# Substitutions in a minibinder against UPF0102 protein TW312

The target is UPF0102 protein TW312 from Tropheryma whipplei.

Target sequence: MTHDVSKYALGRIAEDKACNYLSVNGYIVLDRNWYCRFGELDIIARKNGVIVAVEVKGGKRNADYPICNITVKKLSKLTFLLKAWLHENKLNEFCIDLRIDAVSVTFIPELQIRHFVGIL

Starting binder sequence: MSEIFRKLLENLIEVLEEAIEAAPDSEEKQIEYFNKISDIFRLLMKNGSEENKKKVNKIYDDFFDAELAARGAGKFDAEVYEDAIEKVREILQ

Folding the sequences together gives this model.
């Protein structure tokens, strides 16, 4: 990891690390960086019949990222966006269990990935 | 229809009516009520006959499409909710 990495480059690296982590842990990544006029989703993945929107929080130092700070308001928005993604992709949301997760990725002193399953 | 399904339709009407009153000036409330409404439709889809599930699914698809269109225009449109209420009441008859 270099000190010259921009915030955007750090964010993209964190997202790549999150996707790899999810894949190694049995998730199938369905989409990344999905955008619509109402907002965006970082990662959409599937495991065991559950479709999950995964919010990625990247940071330089492990100490900079102690706790996921997703608010109830943000959670409601992510849930709405996941339903919109399903609708756009012609998936029947009524046959599918949905979940919102968070993944934090920090790099210094060493790569640390934390996965917060079902943040409600 | 079953008693559970009937009660869910009645609850859906109540929540749609609440949204009309609570949500017009708050994107946060619009999202919260949409999620609440969607959750009730999910329960309807678990508890209905195949015929009623088709009716409910169509009402939801039309509601979602209209809601997305209104929100894309930066508006809350109470007619979207009132139209859904009318259609749900037709099932109750």
């Amino acid at each position: 990891m270099t000190h010259d990495v921009s915030k955007y480059a750090l964010g993209r690296i964190a997202e790549d690390k999150a996707c790899n982590y999810l894949s190694v842990n049995g998730y199938i990544v369905l989409d990344r960086n999905w955008y619509c006029r109402f907002g965006e989703l970082d990662i959409i993945a599937r495991k065991n019949g559950v479709i999950v929107a995964v919010e990625v929080k990247g940071g330089k130092r492990n100490a900079d990222y102690p706790i996921c700070n997703i608010t109830v308001k943000k959670l409601s928005k992510l849930t709405f966006l996941l339903k919109a993604w399903l609708h756009e992709n012609k998936l029947n949301e009524f046959c599918i269990d949905l979940r919102i997760d968070a993944v934090s990725v920090t790099f210094i002193p060493e790569l640390q990935i934390r996965h917060f399953v079902g943040i409600l | 229809m079953s008693e559970i399904f009937r009660k869910l339709l009645e609850n859906l009407i109540e929540v749609l009516e609440e949204a009309i009153e609570a949500a017009p000036d708050s994107e946060e409330k619009q999202i919260e009520y949409f999620n609440k409404i969607s959750d009730i439709f999910r329960l309807l889809m678990k508890n209905g006959s195949e015929e009623n599930k088709k009716k409910v699914n169509k009402i939801y698809d039309d509601f979602f499409d209209a809601e997305l269109a209104a929100r894309g225009a930066g508006k809350f449109d109470a007619e979207v909710y009132e139209d859904a209420i009318e259609k749900v009441r037709e099932i109750l008859q």

All structures and outcomes here are computed predictions, and none has been checked by experiment.

## 1. F34T+R42W

This variant is predicted to bind far more weakly than the starting design, which remains the reference. Both positions lie in binder helix 2. In the reference, Phe34 rests against target Phe80, while Arg42 lies against target Phe94 and hydrogen-bonds to the backbone of Glu93 and Ile96. Threonine offers less nonpolar surface, and tryptophan lacks arginine's array of hydrogen-bond donors. Either loss could matter, but the variant cannot be placed reliably on the target, so its contacts are unknown.

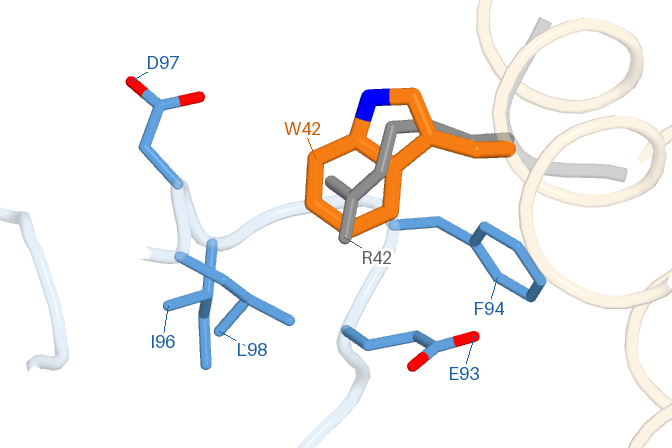
R42W near target Glu93, Phe94 and Ile96, with the old side chain gray, the new one orange and target residues blue. These views use one predicted model apiece and draw its polar contacts as dashes; only those that persist from model to model count as bonds in the text.

## 2. D65S+R71M

The predicted effect of this helix 3 pair is strongly positive, and the variant becomes the reference. Ser65 keeps the hydrogen bond that aspartate makes to target His87. Met71, like arginine, lies against target Phe38 and Phe80, while binder Ile31 loses touch with target Ser76. An uncharged, flexible side chain plausibly suits those aromatic rings better, although the contributions of the two substitutions are not separated.

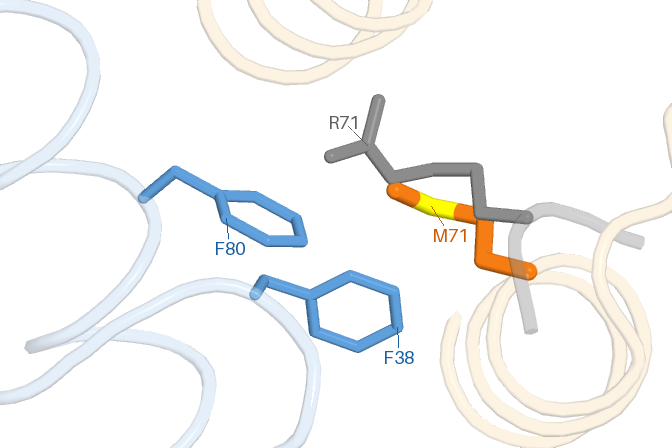
R71M beside target Phe38 and Phe80.

## 3. I31F+E51K+M71Y

Predicted binding is about unchanged, so the reference stands. In helix 2, Phe31 retains target Lys77 and Phe80 and also reaches Phe38 and Ser76. In helix 3, Tyr71 gives up target Phe80 but forms a backbone hydrogen bond with Arg37; position 51 has no lasting target contact in either form. Binder Asn35 loses a hydrogen bond to target Ser76, and binder Asp39 its salt bridge to Lys83. Gains and losses may cancel.

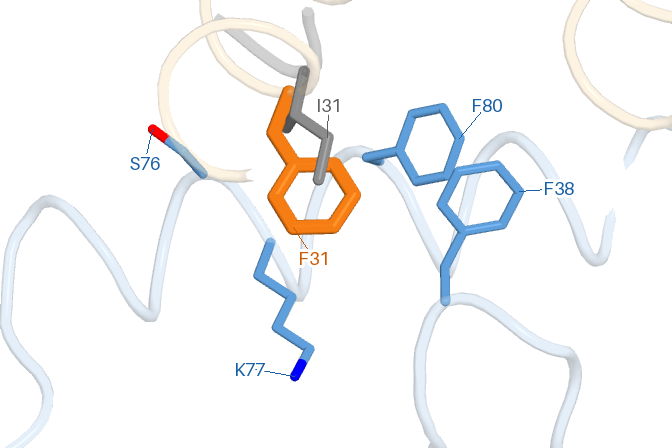
I31F among target Phe38, Ser76, Lys77 and Phe80.

## 4. S65T+G72I

These helix 3 substitutions come out far behind in the prediction and are dropped. Thr65 still hydrogen-bonds to target His87. Ile72 preserves glycine's backbone hydrogen bond with target Arg37 and adds packing against it. Other contacts also form, though binder Leu68 separates from target His87. The contacts do not readily explain so large a decline; one possibility is that β-branched side chains fit this helix poorly.

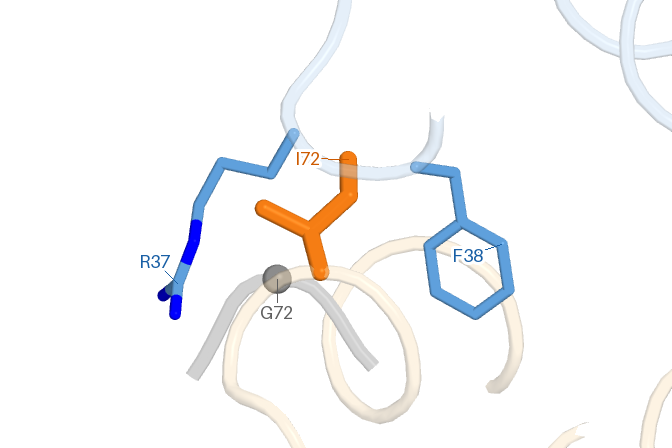
G72I next to target Arg37 and Phe38.

## 5. F64M+A73K

The variant is computed to be about level with the reference, and neither helix 3 substitution is kept. Binder Phe64 spans target Lys83, Ala84 and His87, whereas methionine reaches only His87. Binder Lys73 loses alanine's faint contact with target Arg37. Compensation may come from binder Glu27, which gains a salt bridge to Arg37 and a contact with target Phe38.

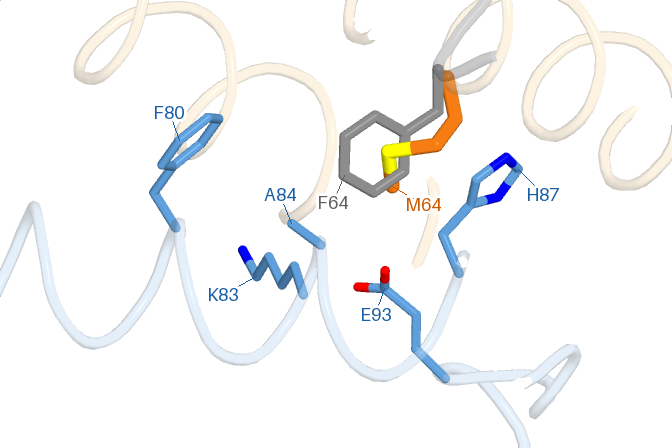
F64M facing target Lys83, Ala84 and His87.

## 6. S38H+F64W

Together these substitutions are predicted to impair binding severely, leaving the reference in place. In helix 2, Ser38 hydrogen-bonds to target Lys83 and Glu93; histidine keeps only the Glu93 bond. In helix 3, Trp64 retains phenylalanine's contacts and adds a hydrogen bond to target His87, but binder Ser65 and Leu68 both lose their hold on that histidine. Two enlarged side chains around target Lys83 may crowd the site.

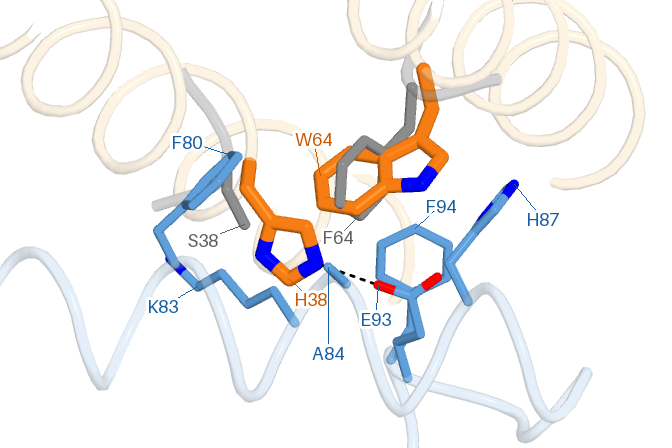
F64W and S38H with target Lys83, Ala84, His87 and Glu93.

## 7. I31H+M71Y

This combination is computed to be highly unfavorable and is not carried forward. His31 in helix 2 still meets target Lys77 and Phe80. Tyr71 in helix 3 keeps target Phe38 and Phe80 and adds a backbone hydrogen bond with Arg37. Binder Asn35 and Asp39 lose the same polar contacts as in variant 3, which also contains Tyr71 yet holds level. That comparison suggests, without isolating it, that polar histidine suits position 31 less well than isoleucine or phenylalanine.

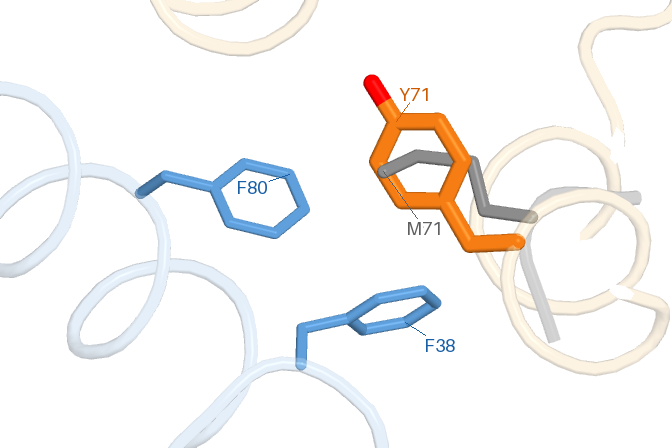
M71Y alongside target Phe38 and Phe80.

## 8. P24E+D61S+S65D

The predicted effect is roughly neutral, and the reference is retained. Position 24 in helix 1 has no stable target partner before or after. In helix 3, Ser61 only grazes target His87, as aspartate does, and the restored Asp65 maintains the hydrogen bond to it. Binder Leu68 leaves His87, while binder Arg42 gains a salt bridge to target Glu93. Aspartate at 65 thus seems tolerable, at least when the neighboring charge at 61 is removed.

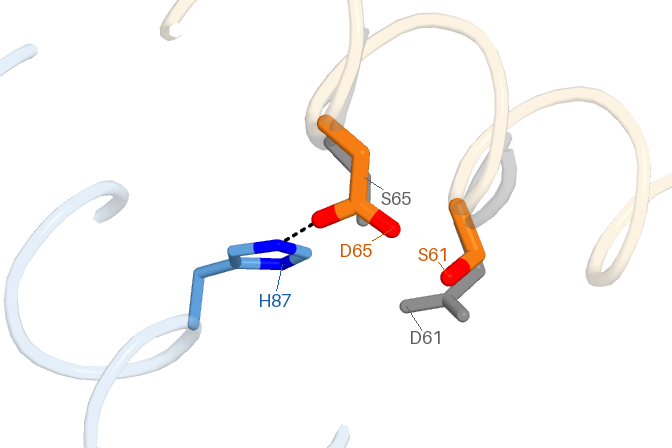
S65D and D61S around target His87.

## 9. A22N+S65D+M71A

The variant is predicted to bind more weakly and is set aside. In helix 3, Ala71 touches target Phe38 but no longer reaches Phe80. Asp65 keeps the hydrogen bond to target His87, and binder Leu68 again loses that residue. Position 22 in helix 1 stays off the interface. Reduced coverage of the aromatic pair is a plausible cause, though Asp65, now alongside binder Asp61, may share the cost.

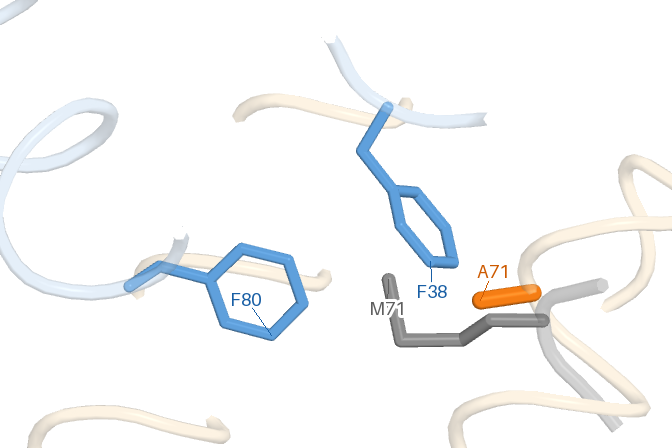
M71A opposite target Phe38 and Phe80.

## 10. F34E+F41K

This helix 2 pair comes out about even in the prediction, so the reference stays. Glu34 preserves the contact with target Phe80 and turns packing against Lys83 into a salt bridge. Lys41 leaves target Phe94 and hydrogen-bonds to the backbone of Asn92. Binder Lys46 gains a salt bridge to target Asp97, but binder Ser38, Asp39 and Arg42 each lose a polar link. One set of interactions appears to replace another of similar worth.

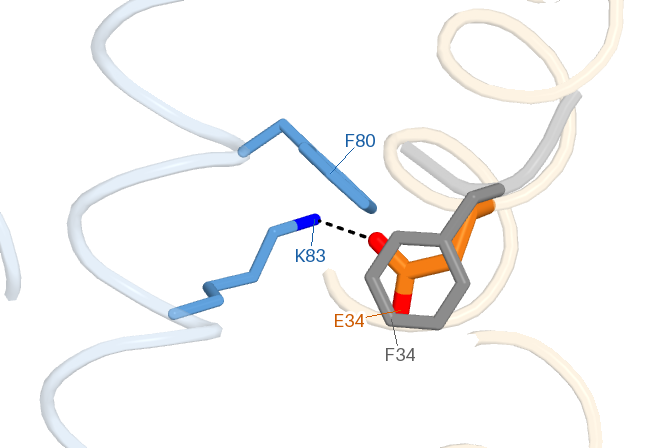
F34E near target Phe80 and Lys83.

## 11. E21K+R42K+S65D

The predicted effect is negative, and none of the three is kept. Lys42 in helix 2 still lies against target Phe94 but lacks arginine's hydrogen bonds to the backbone of Glu93 and Ile96. A single amino group probably bridges those carbonyls less well than a broad guanidinium group. Position 21 in helix 1 has no persistent target contact. Asp65 in helix 3 holds target His87 while binder Leu68 loses it, so the decline cannot be assigned to Lys42 alone.

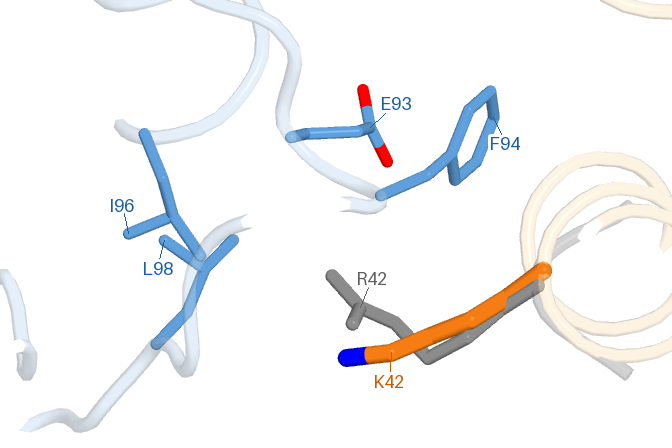
R42K beside target Glu93, Phe94 and Ile96.

## 12. N35L+F41V

These helix 2 substitutions are predicted to improve binding, giving a new reference. Leu35 exchanges asparagine's hydrogen bonds to target Ser76 for packing against Ser76 and Lys83. The smaller Val41 still meets target Phe94. Binder Ile31 regains target Ser76, and binder Phe64 reaches Phe80. A closer nonpolar fit may outweigh two apparent costs at target Lys83, which loses its salbridge partner, binder Asp39, and now sits near the positive charge of binder Arg42.

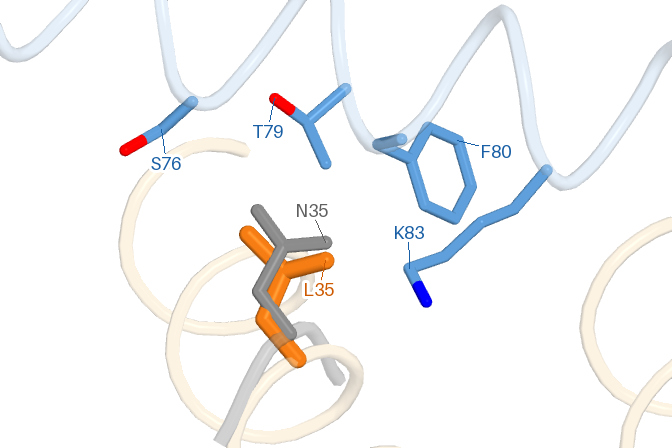
N35L among target Ser76, Thr79, Phe80 and Lys83.

## 13. A22N+L35N

Computed binding hardly changes, and the reference keeps Ala22 and Leu35. Back in helix 2, Asn35 hydrogen-bonds to target Ser76 and Lys83 in place of leucine's packing, while position 22 in helix 1 remains without a target partner. Position 35 seems to accept either chemistry. This hints that Val41 matters in variant 12, although it is never tested alone.

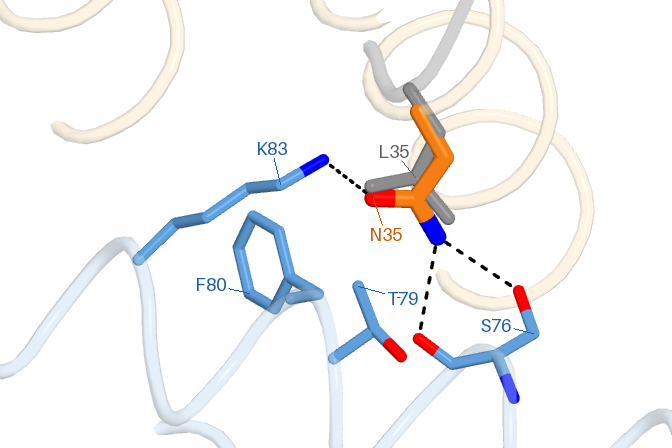
L35N with target Ser76, Thr79, Phe80 and Lys83.

## 14. N57L+D61N+E79K

The variant comes out ahead in the prediction and becomes the reference. Two marginal contacts from helix 3 firm up: Leu57 settles against target Asn92 and Phe94, and Asn61 against target His87. Leucine's nonpolar surface plausibly suits the Phe94 ring. Binder position 79 in helix 4 makes no lasting target contact, though its charge reversal could act at a distance. The gain belongs to the three substitutions jointly.

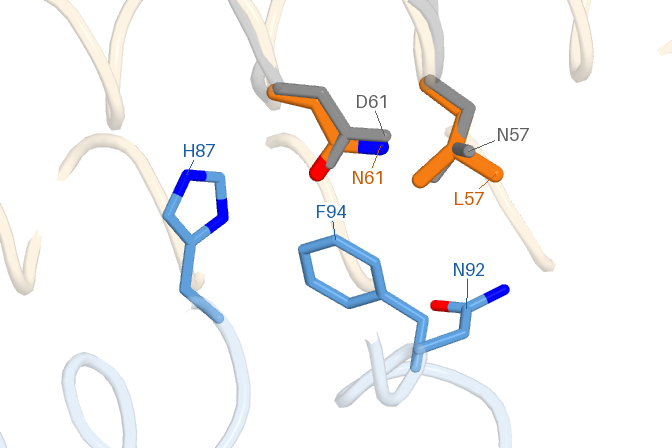
N57L and D61N facing target His87, Asn92 and Phe94.

## 15. S38Q+V41W

A large negative effect is predicted for this helix 2 pair, and the reference is unchanged. Ser38 only brushes the target in the reference, whereas Gln38 hydrogen-bonds to target Lys83 and Glu93. Trp41, like valine, contacts target Phe94. However, binder Arg42 loses its hydrogen bond to the Glu93 backbone, and binder Tyr60 its packing against that residue. The added bulk may displace neighbors whose contacts are worth more than the new bonds.

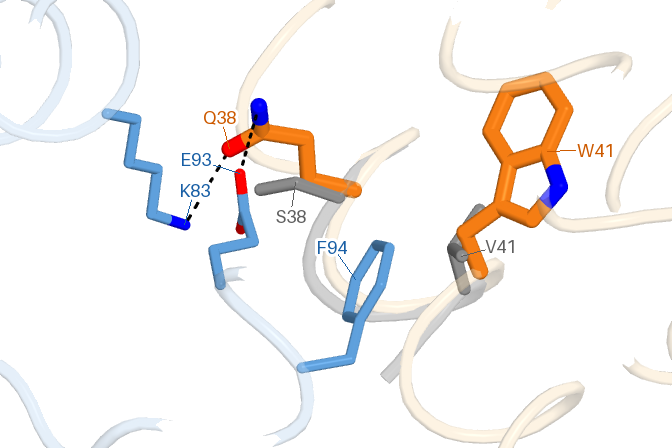
S38Q and V41W near target Lys83, Glu93 and Phe94.

## The final design and what the target favors

The best design is variant 14, which carries N35L+F41V+N57L+D61N+D65S+R71M+E79K relative to the start. It is predicted to bind far more tightly than the starting design, with a confidently modelled interface.

Final binder sequence: MSEIFRKLLENLIEVLEEAIEAAPDSEEKQIEYFLKISDIVRLLMKNGSEENKKKVLKIYNDFFSAELAAMGAGKFDAKVYEDAIEKVREILQ

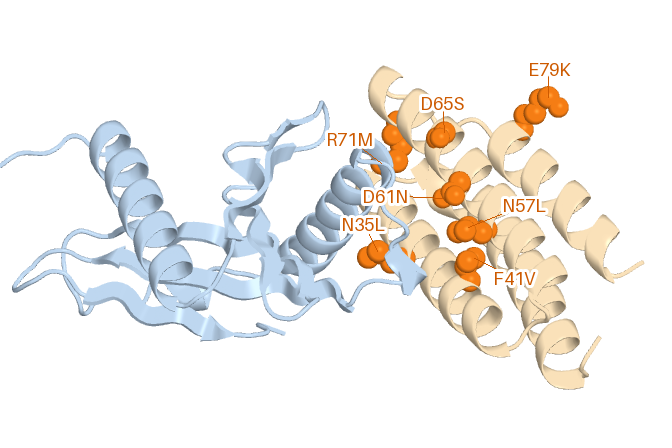
The final complex, with the target pale blue, the binder pale orange and side chains that differ from the start as orange spheres.

The predictions favor a binder whose helices 2 and 3 cover two aromatic regions of the target with largely nonpolar side chains. Binder Ile31, Phe34, Phe64, Leu68 and Met71 cover the region of target Phe38 and Phe80, while binder Val41, Met45, Leu57 and Tyr60 surround target Phe94. A hydrophobic residue appears preferable at 31, and a long, uncharged one at 71. Polar alternatives seem tolerated where they find partners, as with Asn35 or the Glu34 and Lys41 pair.

Around these regions, the favored design uses Arg42 to engage both the backbone and the charge of target Glu93, and the compact, neutral Asn61 and Ser65 to meet target His87. Binder Glu27 and Glu28 pair with target Lys77 and Lys73, and binder Gly72 makes a backbone hydrogen bond with target Arg37.

The predictions disfavor variants that replace binder Arg42, enlarge Ser38 alongside a tryptophan at 41 or 64, put histidine at 31, shorten 71 to alanine, or combine Thr65 with Ile72. Because every variant changes several positions, these preferences are inferences. Overall, predicted binding seems to benefit more from a close fit that preserves neighboring contacts than from extra bulk or extra hydrogen bonds.